Client: The target is fatty acid binding protein 5: MANADAFLGKWSLISSEGFEDYMKELGVGMAMRKMGNMAKPDVIITKNDDTFTVKTESTFKTSAFSFKLNEKFDENTIDGRKTQTLITLDDNNVLTQVQQWDGKETTITRKIEDGKLIVECVLNGVKCTRVYQKV

The starting nanobody is: QWQLVESGGGLVQAGGSLRLSCTASGRLFSYDIDGWYRQTAGNEREWVAFIYKKNMTVYADSVKGRFTISRDNAKNTVYLQMNSLKPEDTAVYYCARHRYTKSLFNDYEYWGQGTPVTVSS

In silico complex, binder last:
């Protein structure tokens, strides 16, 4: 039985692998890739009725987006893309965020394993895994 | 045409100090980040430090606590103060300016020609 409430809370980054390569595949410039790769953001996930808000906070940037499951929305991503985005939750309690822009697509999955938030980003076969601990 | 010109490089003994300068000349473009990079033969350029917004700074781990980036807007100059130099700091040092659009992609990168720094043991 899928339950998105497990994602709610404040999460602090504890490990990151492949993020600079993922940003390069997105087209992020070298200076911003270095700054982004050194950031250790907090992610705050909240829910009001059926609307979720994901807020990312770091010393460099703060961004947020809100969504309802299974409803496409226009997203202004932290890296500055304007995407058509759909977020779904499957029976294994995996949140899948699909962002589409300019004929391209990236997939971001989120799951809870051993009390940690595991975020995997994939674009053109380039994978990034970021792990967060609940604060 | 405009360009970035580095100066202040040279030979220094380990434990010594150097101050690099990077001055822009000619027609100015809007930009967001001043940076220093370094490169040894056969390797890709390595990021060293950024200064952005008014006075926000960030450094590579290998230089943190030893190097200080600063700028003088009136002289259109960015500095890198390098203290407690080690032989491992030997490289050609490049300054760069980066401009980003709303997308935070690096639309423009502007590079100097480099100034060599040699740190002898």
């Amino acid at each position: 039985m899928a339950n998105a409430d497990a994602f709610l809370g404040k999460w602090s980054l504890i490990s990151s692998e492949g993020f600079e390569d993922y940003m390069k595949e997105l087209g992020v410039g070298m200076a911003m890739r270095k700054m982004g790769n050194m950031a250790k953001p907090d992610v705050i996930i909240t829910k009001n009725d059926d609307t979720f808000t994901v807020k990312t906070e770091s010393t460099f940037k703060t961004s947020a987006f809100s969504f309802k499951l299974n409803e496409k929305f226009d997203e202004n991503t932290i890296d500055g893309r304007k995407t058509q985005t759909l977020i779904t939750l499957d029976d294994n309690n995996v949140l899948t965020q699909v962002q589409q822009w300019d004929g391209k697509e990236t997939t971001i999955t989120r799951k809870i394993e051993d009390g940690k938030l595991i975020v995997e980003c994939v674009l053109n076969g380039v994978k990034c895994t970021r792990v967060y601990q609940k604060v | 045409q405009w360009q970035l010109v580095e100066s202040g490089g040279g030979l220094v003994q380990a434990g010594g100090s150097l101050r690099l300068s990077c001055t822009a000349s000619g027609r100015l473009f809007s930009y967001d980040i001043d940076g220093w990079y370094r490169q040894t033969a056969g390797n890709e350029r390595e990021w060293v430090a950024f200064i952005y917004k008014k006075n926000m700074t960030v450094y590579a781990d290998s230089v943190k606590g030893r190097f200080t980036i600063s700028r003088d807007n009136a002289k259109n100059t960015v500095y890198l103060q390098m203290n407690s130099l080690k032989p491992e700091d030997t490289a050609v040092y490049y300054c760069a300016r980066h401009r980003y659009t709303k997308s935070l992609f690096n639309d423009y990168e502007y590079w100097g020609q480099g100034t060599p720094v040699t740190v002898s043991s």

Where do they meet?

Consultant: Mainly at the target's helical Met30, Ala31, Met32, Lys34, Met35 and Met38, with its loops around Val28, Phe60 and Asp79 alongside. All three binder CDRs and some framework residues take part. Numbering is sequential along each chain. Every structure and binding effect here is computed, not measured.

Client: Would Y31D/F105L compromise the binder's hold?

Consultant: Unlikely; the predicted hold tightens greatly. In CDR1, Tyr31 has no stable contact, whereas Asp31 forms a salt bridge with the target's Lys61. In CDR3, Leu105 keeps target Gly27 and Val28 but gives up Leu26 and Arg81. The binder shifts, bringing its Ile33 against target Ala31 and Met32. The charge pairing plausibly helps, though the two mutations cannot be separated. This mutant becomes the template, the design on which further mutations are made.

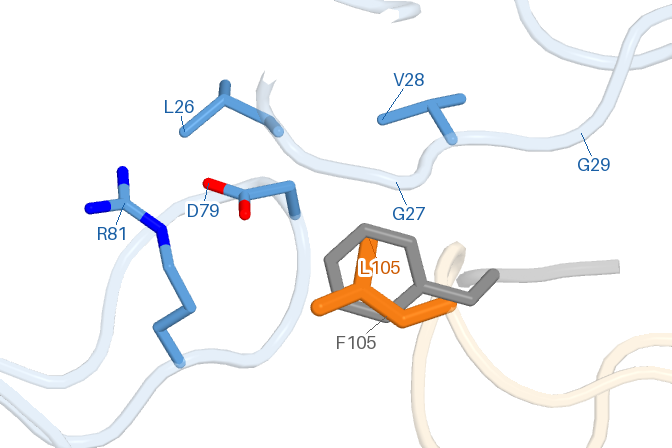
F105L near target Leu26, Gly27, Val28 and Arg81, with the old side chain gray, the new one orange and target residues blue. Dashes in these pictures mark polar contacts in a single prediction; some don't hold up in repeat predictions, and the text doesn't count them.

Client: Is the interaction likely to be reinforced by Y52W?

Consultant: No, likely undermined, so the template stays. Either ring at this CDR2 position lies against target Met35 and Phe60, but with tryptophan, the binder's Met56 loses Phe60 and its Val58 loses Met35. The larger ring may crowd its neighbours.

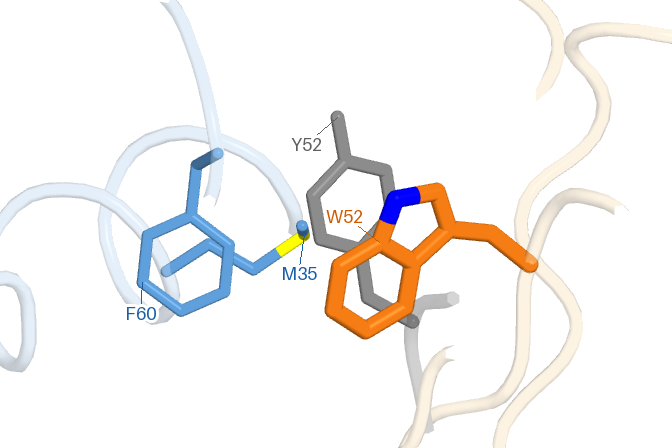
Y52W beside target Met35 and Phe60.

Client: Should we consider Y100W/S103N a downgrade from the template?

Consultant: Yes, a large predicted downgrade. In CDR3, Tyr100 hydrogen-bonds to the backbone of target Met32. Trp100 still touches Met32 and reaches target Lys61, but lacks that bond. Asn103 loses serine's faint contact with target Asp79 and Gly80, and the binder repositions. Either mutation could be responsible.

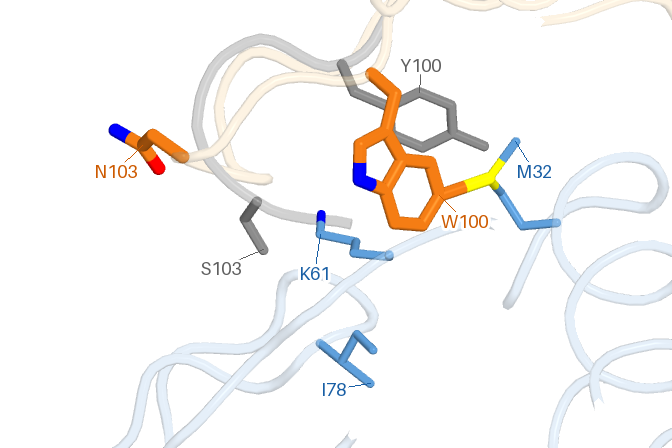
Y100W/S103N near target Met32, Lys61 and Ile78, with the old binder laid onto the new pose.

Client: Does F50Y/S103Q cost us anything in binding?

Consultant: Yes, much of the predicted binding is lost. The template's Phe50, in CDR2, sits against target Met30, Ala31 and Lys34. The mutant cannot be placed reliably, so its contacts are unknown. An added hydroxyl may be hard to bury there, but Gln103 could also contribute.

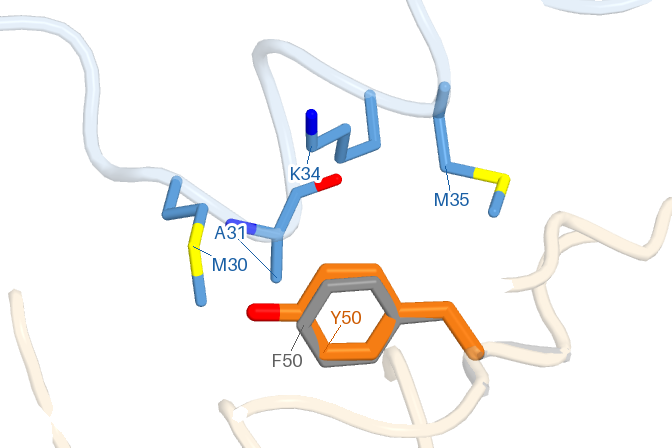
F50Y laid onto the earlier design's pose, near target Met30, Ala31, Lys34 and Met35.

Client: Would Y52N/S103G loosen the hold?

Consultant: Unlikely; the modelled hold tightens, and this becomes the template. Asn52 keeps target Met35 and lets go of Phe60, while Gly103 grazes target Asp79 and Gly80 as serine does. A smaller residue at 52 might ease crowding, or glycine might let CDR3 relax; the contacts do not settle it.

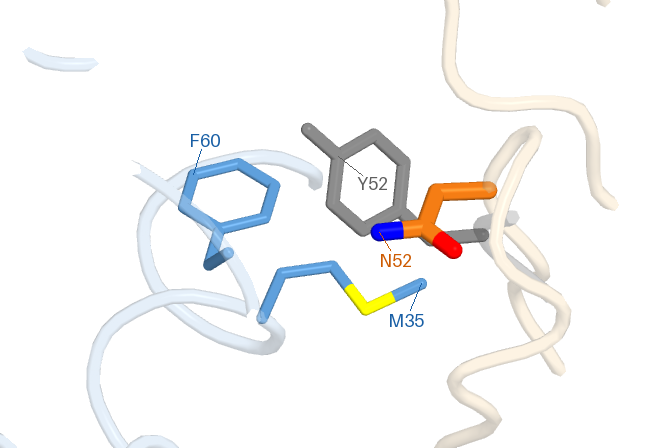
Y52N beside target Met35 and Phe60.

Client: Is K102N likely to reinforce the interaction?

Consultant: No, it is predicted to leave it much as is. Lys102 in CDR3 has no lasting partner, and Asn102 only brushes target Asp79 and Gly80. The binder's Leu105 also picks up Asp79, without evident benefit. The template keeps lysine.

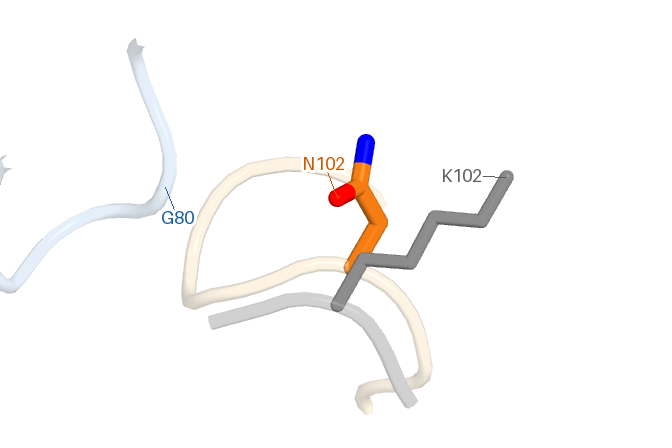
K102N near target Gly80.

Client: Is F50M/Y100F a step down from the template?

Consultant: Yes, a long step down in the prediction. Met50 keeps target Met30 and Ala31 but loses Lys34, and the binder's framework Trp47 loses Met30. Phe100 stays against target Met32 without the backbone hydrogen bond. The flat ring at 50, the hydroxyl at 100, or both may matter.

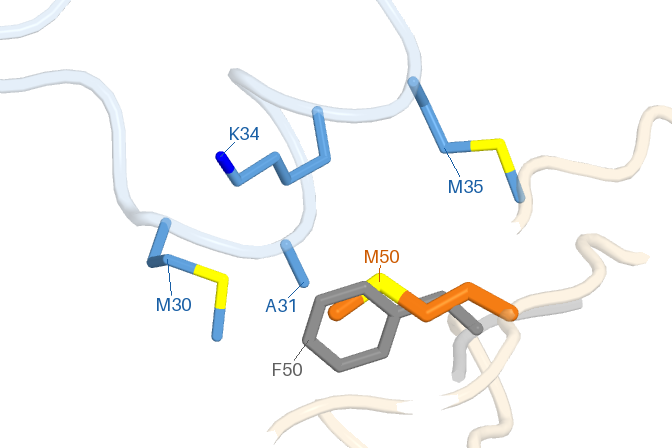
F50M among target Met30, Ala31, Lys34 and Met35.

Client: Do we give up any binding with Y100L/K102T?

Consultant: Yes, computed binding falls. Leu100 touches target Met32, but its side chain cannot hydrogen-bond. Thr102, like lysine, finds no regular partner, and the binder's Leu104 loses target Lys61. The missing hydrogen bond is again a suspect, though not an isolated one.

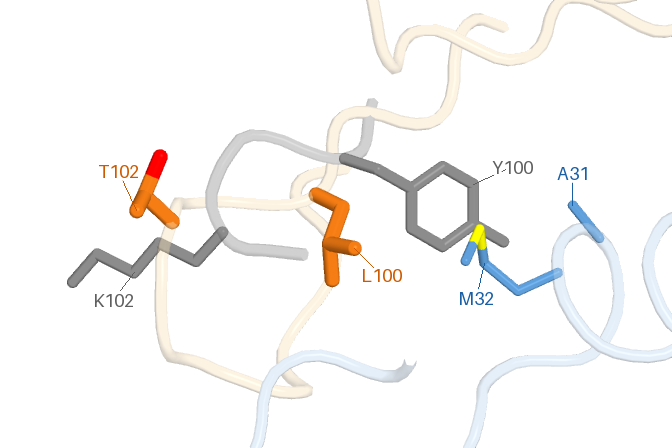
Y100L/K102T near target Ala31 and Met32.

Client: Would N52P compromise the hold?

Consultant: Yes, it is predicted to compromise it severely. Pro52 keeps target Met35 and adds Phe60, so the contacts do not explain the loss. Proline restricts the backbone and removes asparagine's polar amide, either of which might disturb CDR2.

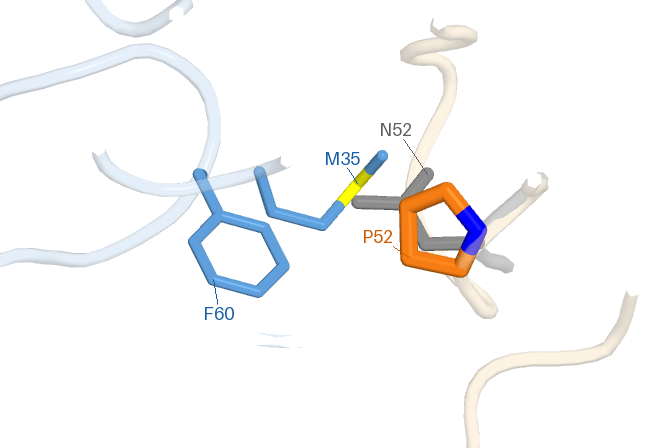
N52P beside target Met35 and Phe60.

Client: Is the interaction strengthened by N52V/Y100V?

Consultant: No, it is expected to weaken greatly. Val52 adds target Phe60 to Met35, but the short Val100 scarcely reaches target Met32 and lacks the hydrogen bond. The binder also loses its Asp31 salt bridge and Ile33's contact with Met35, suggesting that the disturbance spreads to CDR1.

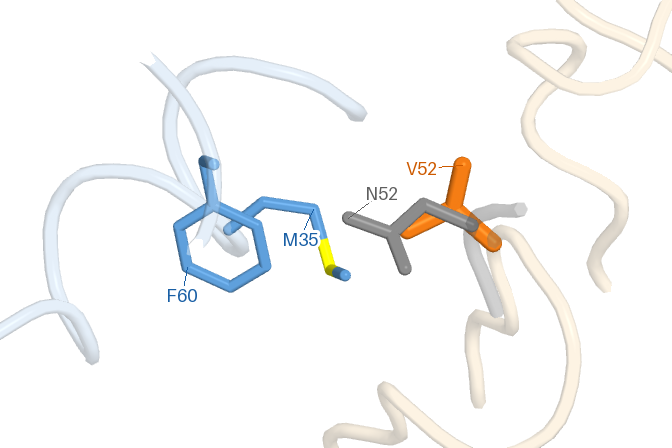
N52V beside target Met35 and Phe60.

Client: Should D31Y/L104F count as a downgrade?

Consultant: No, it is essentially a lateral move in the prediction. Tyr31 forfeits the salt bridge. In CDR3, Leu104 touches target Met32, Lys61 and Asp79; Phe104 trades Lys61 for Val28, Phe60 and Ile78, and keeps a backbone hydrogen bond to Asp79. Broader hydrophobic contact may offset the lost charge pair. The template is unchanged.

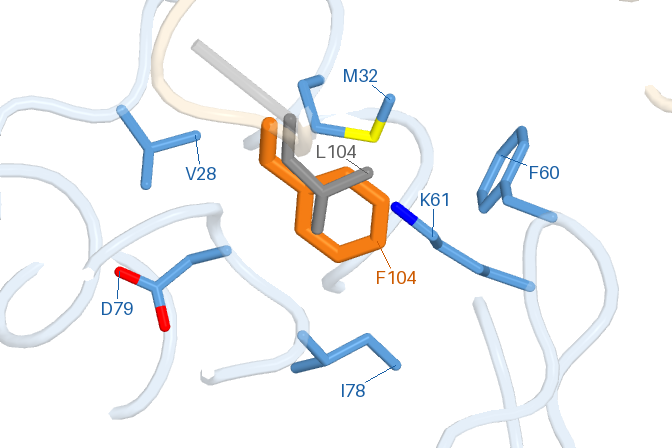
L104F among target Val28, Met32, Phe60, Lys61, Ile78 and Asp79.

Client: Does I33F/V58I cost us binding?

Consultant: Yes, the predicted cost is large. Phe33 in CDR1 keeps target Ala31, Met32 and Met35 and adds Phe60. Ile58 in CDR2 meets target Lys34, Met35 and Met38, as valine does. CDR3 gains contact with target Gly29, but Asp31 loses its salt bridge. Extra bulk may keep the binder from seating well against the helix.

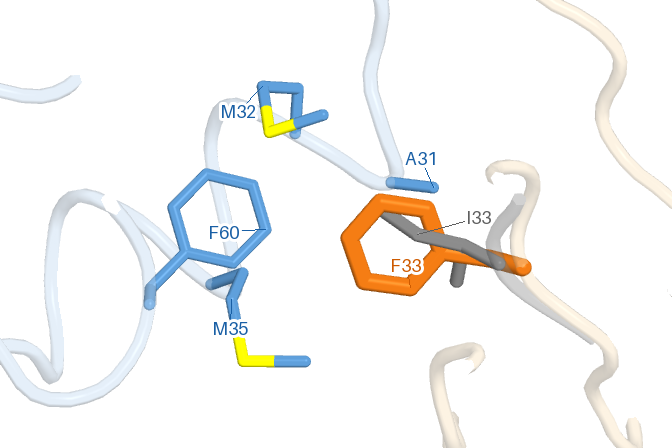
I33F among target Ala31, Met32, Met35 and Phe60.

Client: Would V58W weaken the grip?

Consultant: Yes, the modelled grip weakens sharply. Trp58 keeps target Met35 and Met38 but loses Lys34. Despite some new contacts elsewhere, the binder's Trp47 and Phe50 both leave target Met30, and the salt bridge breaks. Tryptophan appears too large here.

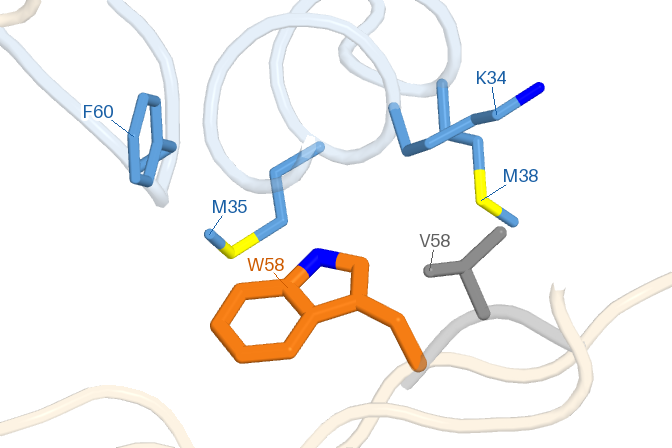
V58W near target Lys34, Met35, Met38 and Phe60.

Client: Is the interaction likely to be reinforced by D107E?

Consultant: Yes, reinforcement is predicted, and this becomes the template. Asp107 in CDR3 makes no consistent contact, while the longer Glu107 just reaches target Gly29 and Ala31. The binder's Leu105 gains contact with target Arg81 and a backbone hydrogen bond to Asp79, so the benefit may come from how the loop settles.

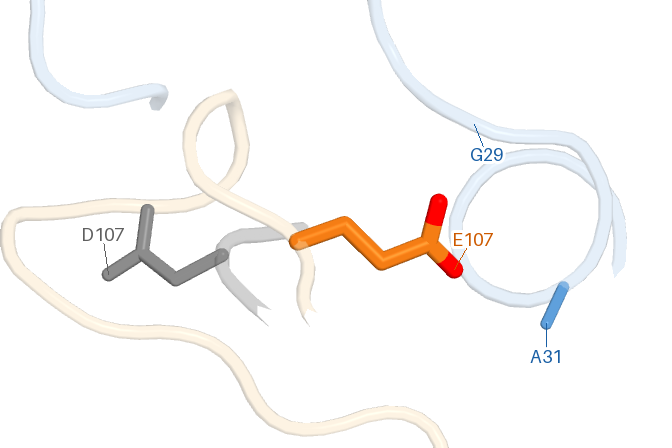
D107E near target Gly29 and Ala31.

Client: Would you call K54R/M56T a downgrade?

Consultant: Yes, a predicted downgrade. In CDR2, Lys54 hydrogen-bonds to the backbone of target Thr59, whereas Arg54 bonds to that of Phe60. Met56 covers target Met35 and Phe60, but the shorter Thr56 reaches only Met35. Either the moved bond or the reduced hydrophobic cover could account for it.

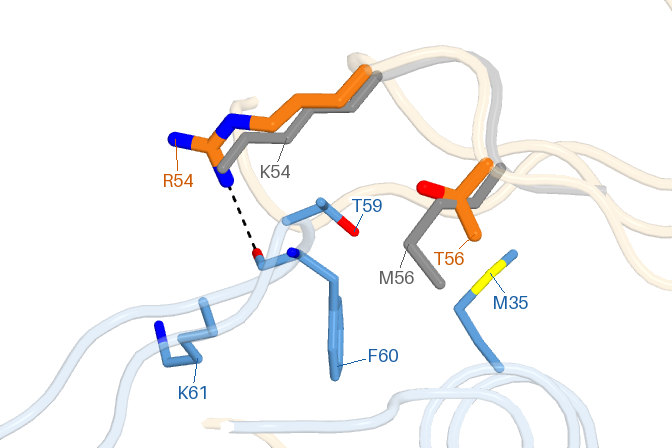
K54R/M56T near target Met35, Thr59, Phe60 and Lys61.

Client: Which design comes out best?

Consultant: The one carrying Y31D/Y52N/S103G/F105L/D107E, which has a confidently modelled interface and is predicted to bind far better than the start: QWQLVESGGGLVQAGGSLRLSCTASGRLFSDDIDGWYRQTAGNEREWVAFINKKNMTVYADSVKGRFTISRDNAKNTVYLQMNSLKPEDTAVYYCARHRYTKGLLNEYEYWGQGTPVTVSS

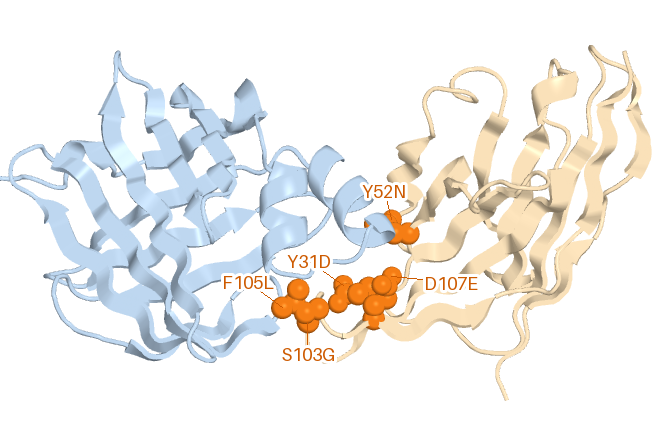
The final complex, with the target pale blue, the binder pale orange and side chains that differ from the start as orange spheres.

Client: What does this target want from a binder?

Consultant: The predictions favor a closely fitted hydrophobic surface against its methionine-rich helical face, supplied by the binder's Ile33, Tyr37, Trp47, Phe50, Met56 and Val58. Around that, they favor acidic Asp31 opposite target Lys61, Lys54 reaching the target backbone, and small, polar Asn52, though several of these preferences rest on paired mutations.

In CDR3, they favor Glu107, with Leu104 and Leu105 bonding through their backbones to target Asp79. Tyrosine looks preferable at 100: every mutant replacing it fares worse, although each carries a second mutation, and its hydrogen bond is not evident in the final model. Position 102 tolerates asparagine, and 104 may accept an aromatic ring.

They argue against tryptophan at 52 or 58 and proline at 52 and, less directly, against enlarging Ile33 or replacing Phe50. Extra contacts alone are no sign of improvement, especially when established ones are displaced.